Researcher: This site on SecB, the protein-export chaperone from Lactobacillus, mixes greasy side chains with charged and polar ones. A partner has to cover the former without stranding the latter away from water. Our starting point is a 63-residue minibinder.

Target: MDTDKNKSVFQFTNPELIRSVFIANENYHAEKGKEFKMNVEPNAEEPEDINDKERCARVTLSVNNFDLTSKSIDDVLDGKPYMVFITMGATFKWNKNDIKSKDEKNFLKVNAASLLLGYIRPLLAELTGMSKFNTQCIPFIDFSNMPKSNMDN

Starting binder: GREEEIAQLRRMIVYHKAEAADFERQIKENEGKDPSKDTWLRKQLLAVNIIIEVAQRRLKAAL

The predicted pose of the binder on its target:
């Protein structure tokens, strides 16, 4: 986050784990060189005034390998070494002078989401590292250039 | 022990069924409005339903 020399542009509550699902696929046979895609999906609530100077919004981030067509455990696991669904969230607060209304959407969907991803990465690595399959690390994601998906209204 | 596990599983099922119902309510409230929020809500609902299914399978095995 680009900030004033001596100040943080925003504050946030300690990120909380909202949802964690991890189930290893006992029947999976690893295929060499196969990569597994992770969906990274932010959700930002509408900002609200706290007082004359400050605004806040709740931001949640979900990292998962789920497909909406899935209906059961077996469907989600089919063809995968595991299923994973991690959601973390925090409330972000900023001064109206530091982040202007026109920039709030980008801030929440890019900067705040990026911060939450930093908390999810070590959890995912730890969960996958404890399974009988290789540790899965989330690559760097540039939220500012993501294709339109679950990022925008 | 086993009895404590059964009690915890029953509480988890009750809690997550209520959570699922709330997501279903939010999906209805968002109908025709924000497509990206609709997808986000439906994925949360799917995850909650998986948690319920896991808890139900474990409860059956413990009984």
């Amino acid at each position: 986050m680009d900030t004033d020399k001596n100040k943080s542009v925003f504050q946030f509550t300690n990120p909380e784990l909202i949802r964690s699902v991890f189930i290893a696929n006992e029947n999976y046979h690893a295929e060499k060189g196969k990569e597994f895609k992770m969906n990274v999906e932010p959700n930002a609530e509408e900002p609200e005034d706290i007082n004359d100077k400050e605004r806040c919004a709740r931001v949640t981030l979900s990292v998962n390998n789920f497909d909406l067509t899935s209906k059961s455990i077996d469907d989600v696991l089919d063809g995968k070494p595991y299923m994973v669904f991690i959601t973390m969230g925090a409330t972000f607060k900023w001064n109206k002078n530091d982040i202007k209304s026109k920039d709030e959407k980008n801030f929440l969907k890019v900067n705040a989401a990026s911060l939450l991803l930093g908390y999810i990465r070590p959890l995912l690595a730890e969960l996958t590292g404890m399974s009988k399959f290789n540790t899965q690390c989330i690559p760097f994601i540039d939220f500012s250039n993501m294709p339109k998906s679950n990022m925008d209204n | 022990g086993r009895e404590e596990e059964i009690a915890q599983l029953r509480r988890m099922i009750v809690y997550h069924k209520a959570e699922a119902a709330d997501f279903e309510r939010q999906i209805k409230e968002n109908e025709g409005k924000d497509p990206s929020k609709d997808t986000w809500l439906r994925k949360q609902l799917l995850a909650v339903n998986i948690i319920i299914e896991v808890a139900q399978r474990r409860l059956k095995a413990a009984l």

Modeller: Every structure and binding effect we discuss is computed rather than measured. The binder's second helix lies across target strands bearing Arg19, Glu41 and Phe85, reaching the Phe66 loop and Ile73 beyond it. Its first helix also meets target Arg19.

Researcher: Is the substitution Ala47→Asp likely to make the binder stickier?

Modeller: No, likely far less sticky. Binder Ala47, in the second helix, rests against target Phe85, and with aspartate the binder cannot be placed reliably. Burying a carboxylate against an aromatic ring is probably too costly.

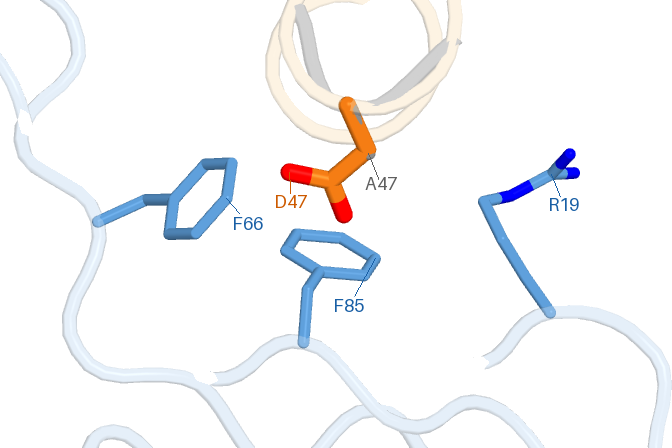
Ala47→Asp overlaid on the earlier pose, with the old side chain gray, the new one orange, and target Arg19, Phe66 and Phe85 blue. Here and below, any dashes link polar atoms that lie close in one sampled model; the text counts only contacts that most of the models share.

Researcher: Does Leu46→Ala + Glu53→Ala + Arg57→Tyr give the target a stronger partner?

Modeller: No, a roughly equivalent one is predicted. Trimming the second helix removes packing against target Phe66, Ser70 and Ser72 and a hydrogen bond to Ile73's backbone, while the tyrosine still meets Ile73. The binder shifts, bringing its Met12 to target Ile23 and its Lys37 to target Glu45, which may compensate. The starting design remains the current lead.

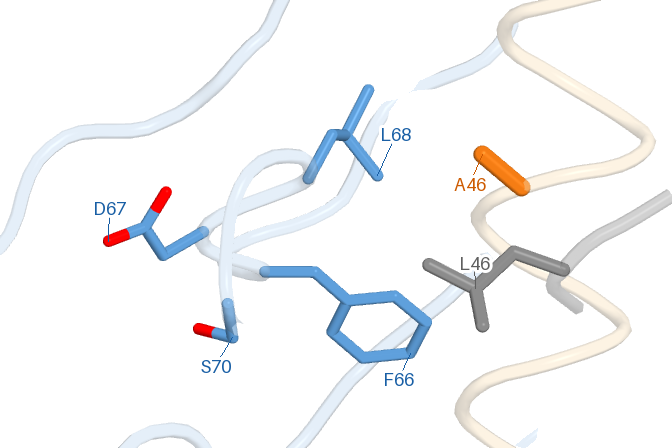
Leu46→Ala beside target Phe66, Leu68 and Ser70.

Researcher: Does Asp34→Asn + Ser36→Val + Arg57→Leu sacrifice binding strength?

Modeller: Yes, predicted strength falls. Binder loop residue 34 moves from target Asn153 to Asn150, and valine, early in the second helix, loses serine's hydrogen bond to the backbone of target Asp152. Farther along, binder positions 54 and 57 lose their packing against target Ile73. Either end could be responsible.

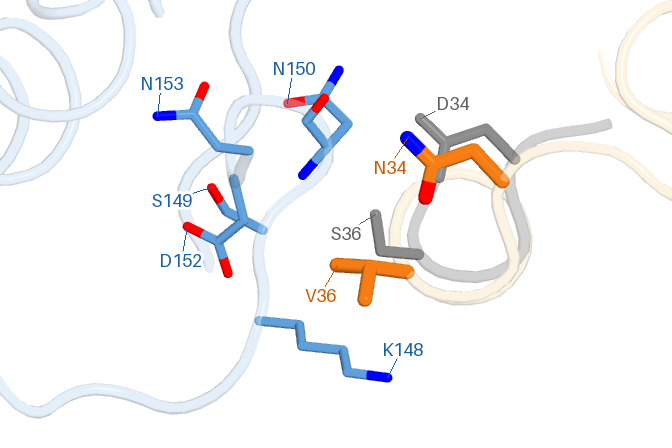
Ser36→Val + Asp34→Asn near target Ser149, Asn150, Asp152 and Asn153.

Researcher: Is Glu19→Arg harmful or helpful to the complex?

Modeller: Very harmful, in the prediction. The binder's Glu19, on the first helix, forms a salt bridge with the target's Arg19. Reversing its charge puts two positive groups together, and their repulsion plausibly explains why the binder shifts and sheds contacts elsewhere.

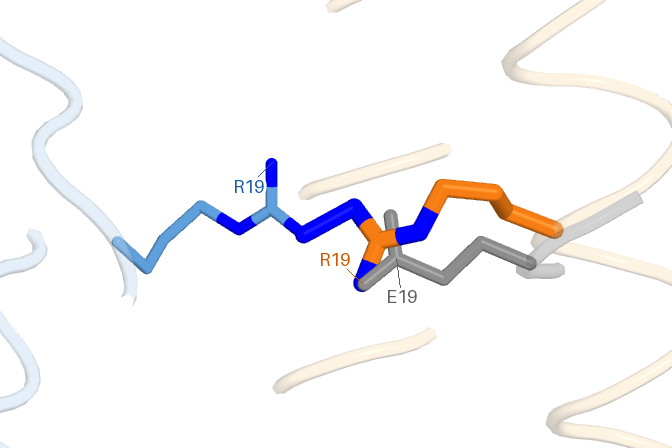
Binder Glu19→Arg beside the target's Arg19.

Researcher: Would Trp40→Asp compromise the binder's hold?

Modeller: Unlikely; the hold is predicted to tighten, making this the current lead. Binder Trp40, in the second helix, lies against target Asn43, which aspartate only grazes. The binder resettles, bringing its Arg42 and Leu46 against target Leu68, though its Gln44 loses a hydrogen bond to target Thr87. Removing the bulky indole may allow a better overall fit.

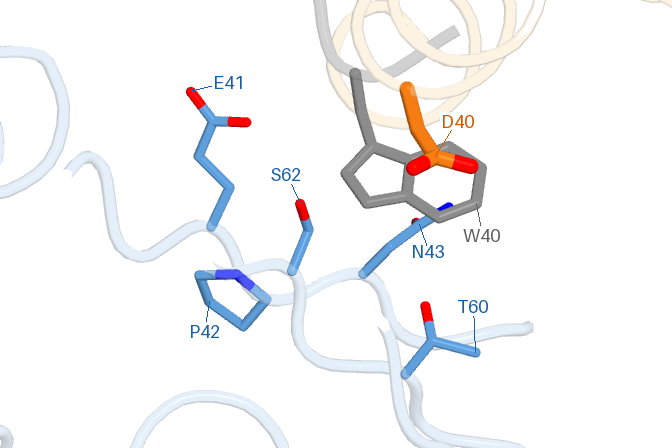
Trp40→Asp with target Glu41, Asn43, Thr60 and Ser62.

Researcher: Is Phe23→Met + Asp40→Ser + Glu53→Arg likely to make that lead stickier?

Modeller: No, it is expected to be much less sticky. Binder positions 23 and 40 have little contact to lose. At 53, arginine exchanges glutamate's contacts with target Ser72 and Ile73 for a hydrogen bond to Lys71's backbone. Binder Gln44 and Arg57 also lose their links to target Arg19 and Asp74, respectively. No single substitution can be blamed.

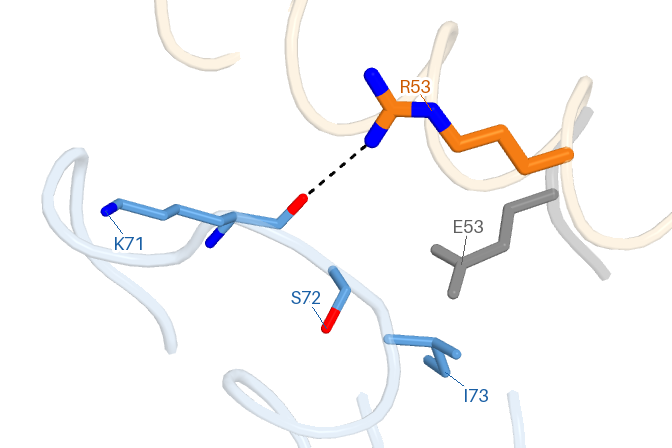
Glu53→Arg beside target Lys71, Ser72 and Ile73.

Researcher: Does Met12→Gln give the target a stronger partner?

Modeller: No, the computed binding is about equivalent, so methionine stays. In this pose, neither side chain at this first-helix position consistently reaches the target, which probably explains the indifference.

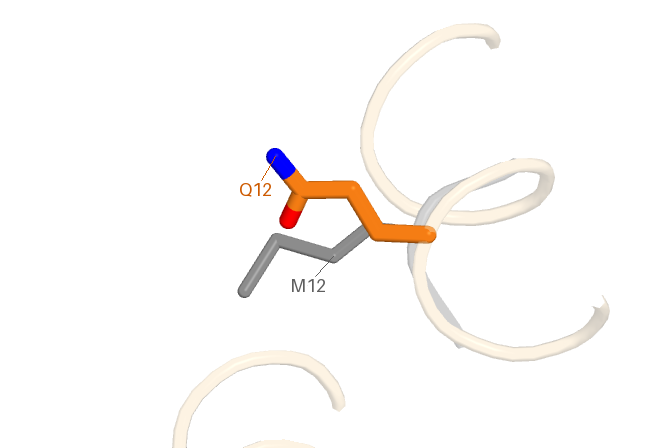
Met12→Gln, with no target residue close enough to draw.

Researcher: Does Lys37→Asp sacrifice binding strength?

Modeller: Yes, modelled strength is lost. Binder Lys37, early in the second helix, only brushes target Asn43, whereas aspartate hydrogen-bonds to it and forms a salt bridge with target Lys109. Binder Leu46 leaves target Leu68, but the contacts do not clearly explain the decline.

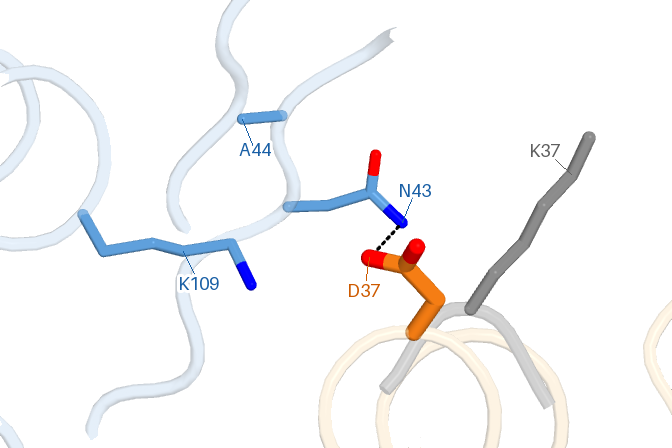
Lys37→Asp with target Asn43, Ala44 and Lys109.

Researcher: Is Asp40→Phe + Ile51→Gln + Val54→Met harmful or helpful?

Modeller: Helpful to predicted binding, and this candidate becomes the current lead. Along the second helix, binder Phe40 settles against target Asn43 and Thr60. Binder Gln51 presses against target Arg19 and Val21, which isoleucine only skims, and hydrogen-bonds to the arginine. Binder Met54 keeps valine's contact with target Ile73 and also reaches Ile23. An amide suits a charged neighbour, and a longer nonpolar chain suits the isoleucines, but the pose shifts too, and the contributions cannot be separated.

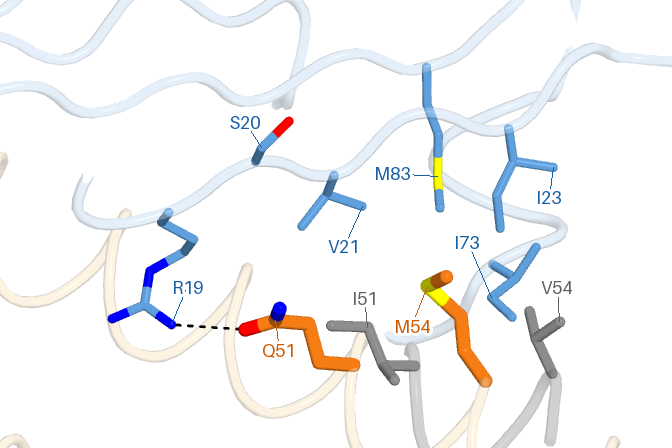
Val54→Met + Ile51→Gln with target Arg19, Val21, Ile23 and Ile73.

Researcher: Would Lys37→Tyr + Asp38→Glu + Glu53→Met compromise the hold?

Modeller: Yes, the predicted hold weakens severely. Tyrosine meets target Asn43 but forfeits lysine's salt bridge with target Glu45, while binder position 38 has no stable contact either way. Methionine still touches target Ile73, but loses the hydrogen bond to its backbone and the contact with target Ser72. Those polar losses may contribute.

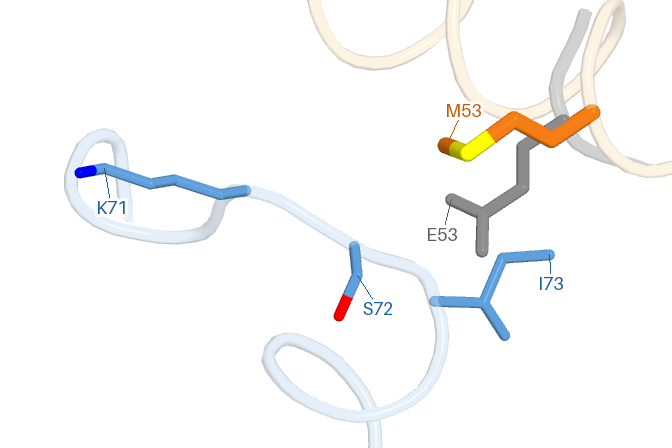
Glu53→Met near target Lys71, Ser72 and Ile73.

Researcher: Is Glu19→Ser + Ile50→Leu + Glu53→Tyr likely to make the binder stickier?

Modeller: No, far less sticky by prediction. Serine gives up the salt bridge to target Arg19, and tyrosine the hydrogen bond to target Ile73. In the second helix, leucine branches differently from isoleucine, and it trades target Ser72, Val76 and Met83 for Val21 and Ile23. Any of these could matter.

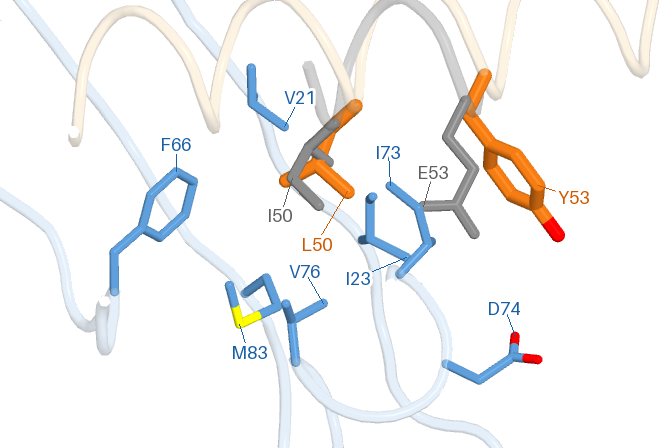
Ile50→Leu + Glu53→Tyr among target Val21, Ile23, Phe66, Ile73, Val76 and Met83.

Researcher: Does Glu19→Asp + Lys37→Glu + Lys43→Met make a stronger partner than the current lead?

Modeller: No, a weaker one is predicted. Aspartate keeps the charge but seems too short to hold target Arg19, and reversing binder Lys37's charge ends its pairing with target Glu45. In the second helix, methionine preserves binder Lys43's packing but not its salt bridge to target Glu41 or its hydrogen bonds to target Asn64 and the Phe66 backbone.

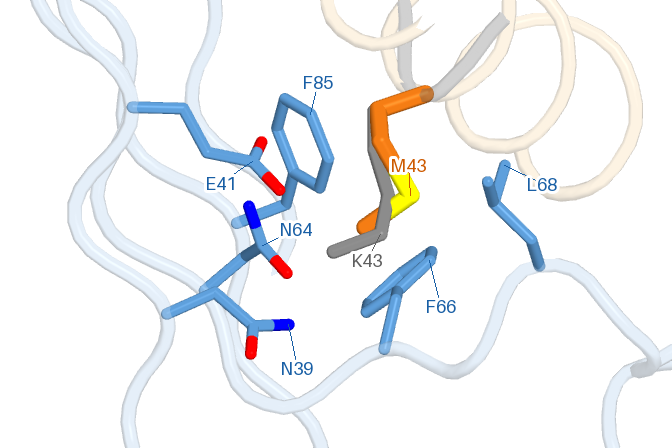
Lys43→Met with target Glu41, Asn64, Phe66, Leu68 and Phe85.

Researcher: Does Phe23→Met alone sacrifice binding strength?

Modeller: Yes, computed strength drops. Both side chains only graze target Arg19 from the first helix, so direct contact explains little. The effect may be indirect: despite some new contacts, binder Ile50 loses its packing against target Phe66, and binder Gln51 against target Arg19.

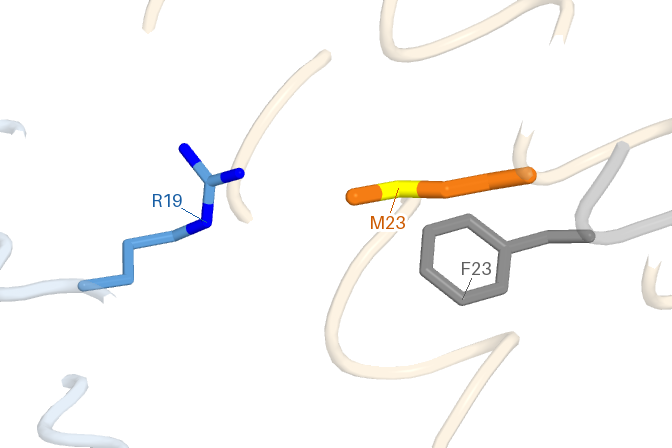
Phe23→Met beside target Arg19.

Researcher: Is Pro35→Asn harmful or helpful to the complex?

Modeller: Neither; the prediction is roughly neutral, and proline stays. At the start of the second helix, it makes no lasting target contact, and asparagine's glancing touch on target Asn150 apparently adds little.

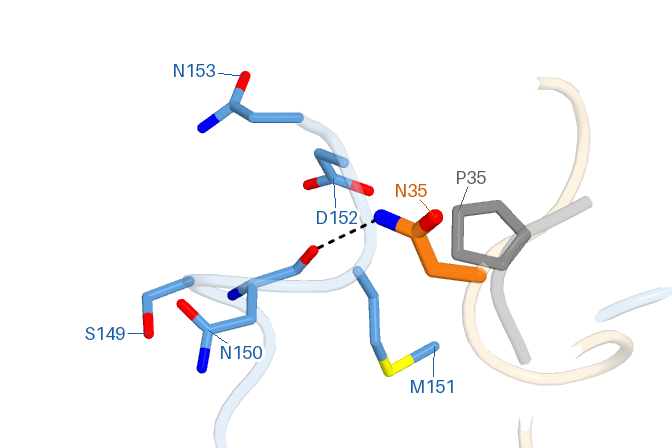
Pro35→Asn near target Ser149 through Asn153.

Researcher: Would Lys43→Gln + Glu53→Ile + Arg57→Phe compromise the hold?

Modeller: Yes, a large loss is expected, and the binder sits in a different pose. Glutamine keeps none of lysine's contacts. Isoleucine meets target Lys71, Ile73 and Met83 without glutamate's hydrogen bond, and phenylalanine lies against target Ile23 in place of arginine's contacts with Ile73 and Asp74. The lost polar links may help position the helix.

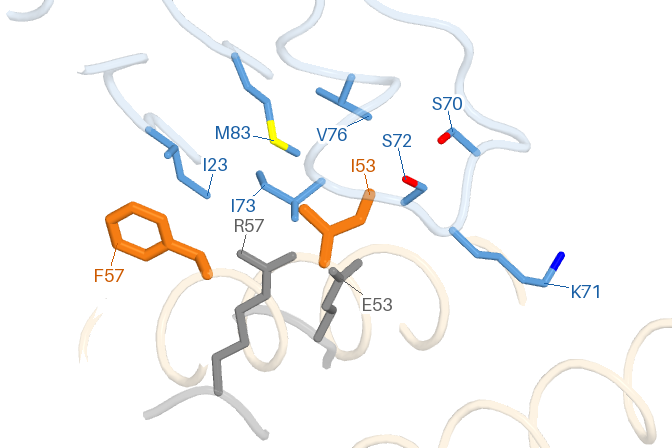
Glu53→Ile + Arg57→Phe with target Ile23, Lys71, Ile73 and Met83.

Researcher: Is Lys43→Tyr likely to make the binder stickier?

Modeller: Yes, it is predicted to be stickier, and it is carried forward. Tyrosine gives up lysine's salt bridge and hydrogen bonds but keeps the packing against target Glu41, Phe66, Leu68 and Phe85. It also lies against target Asn64 and Asn39, hydrogen-bonding to the latter, and binder Leu46 regains target Leu68. A ring with a polar tip seems to suit this partly aromatic, partly polar patch.

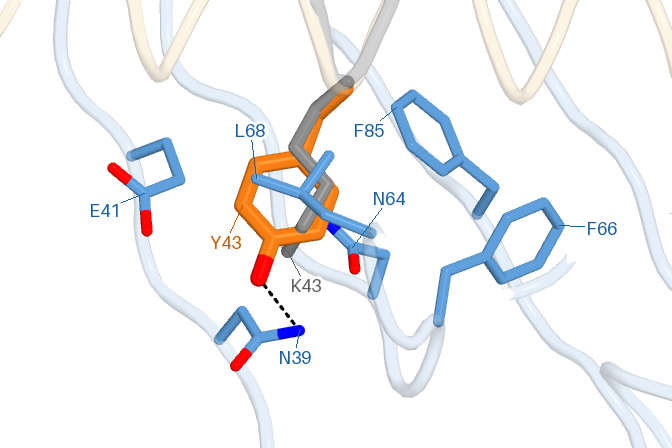
Lys43→Tyr among target Asn39, Glu41, Asn64, Phe66, Leu68 and Phe85.

Researcher: Which candidate is best overall?

Modeller: That last one, predicted to bind far better than the starting design. It carries Trp40→Phe + Lys43→Tyr + Ile51→Gln + Val54→Met, with position 40 passing through aspartate on the way.

Final binder: GREEEIAQLRRMIVYHKAEAADFERQIKENEGKDPSKDTFLRYQLLAVNIQIEMAQRRLKAAL

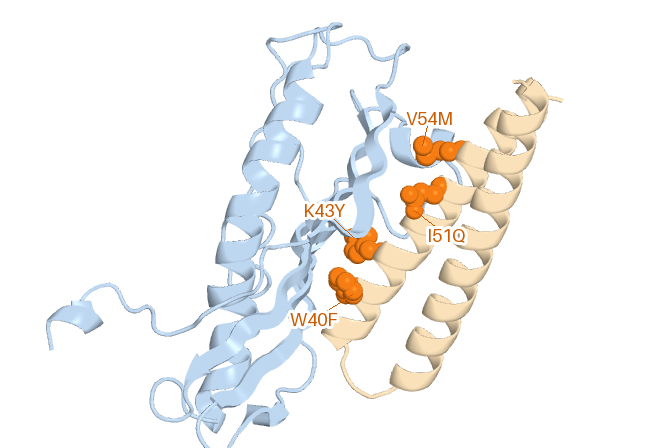
The whole final complex, with the target pale blue, the binder pale orange, and side chains that differ from the start as orange spheres.

Researcher: What does this target want from a binder?

Modeller: The predictions favor a helix with a nonpolar centre and well-placed polar groups. In that centre, small binder Ala47 faces target Phe85, binder Leu46 covers the target's Phe66 loop, and binder Ile50 and Met54 meet the greasy patch around target Ile73. Tyrosine is favored at binder position 43. Phenylalanine fits at 40, though it is never tested alone, and tryptophan there fares worse than aspartate.

Around target Arg19, the favored design supplies a full-length acid, Glu19, and the amides of Gln44 and Gln51, with its Phe23 kept nearby. Binder Glu53 bonds to the backbone of target Ile73, and binder Arg57 pairs with target Asp74. Most candidates replacing either fare worse, but all carry other substitutions, and one replacing both is neutral.

The predictions argue against aspartate at binder positions 37 or 47, arginine at 19 and methionine at 23. They favor overall fit above simply adding salt bridges: Lys37→Asp gains one and fares worse, while Lys43→Tyr loses one and fares better.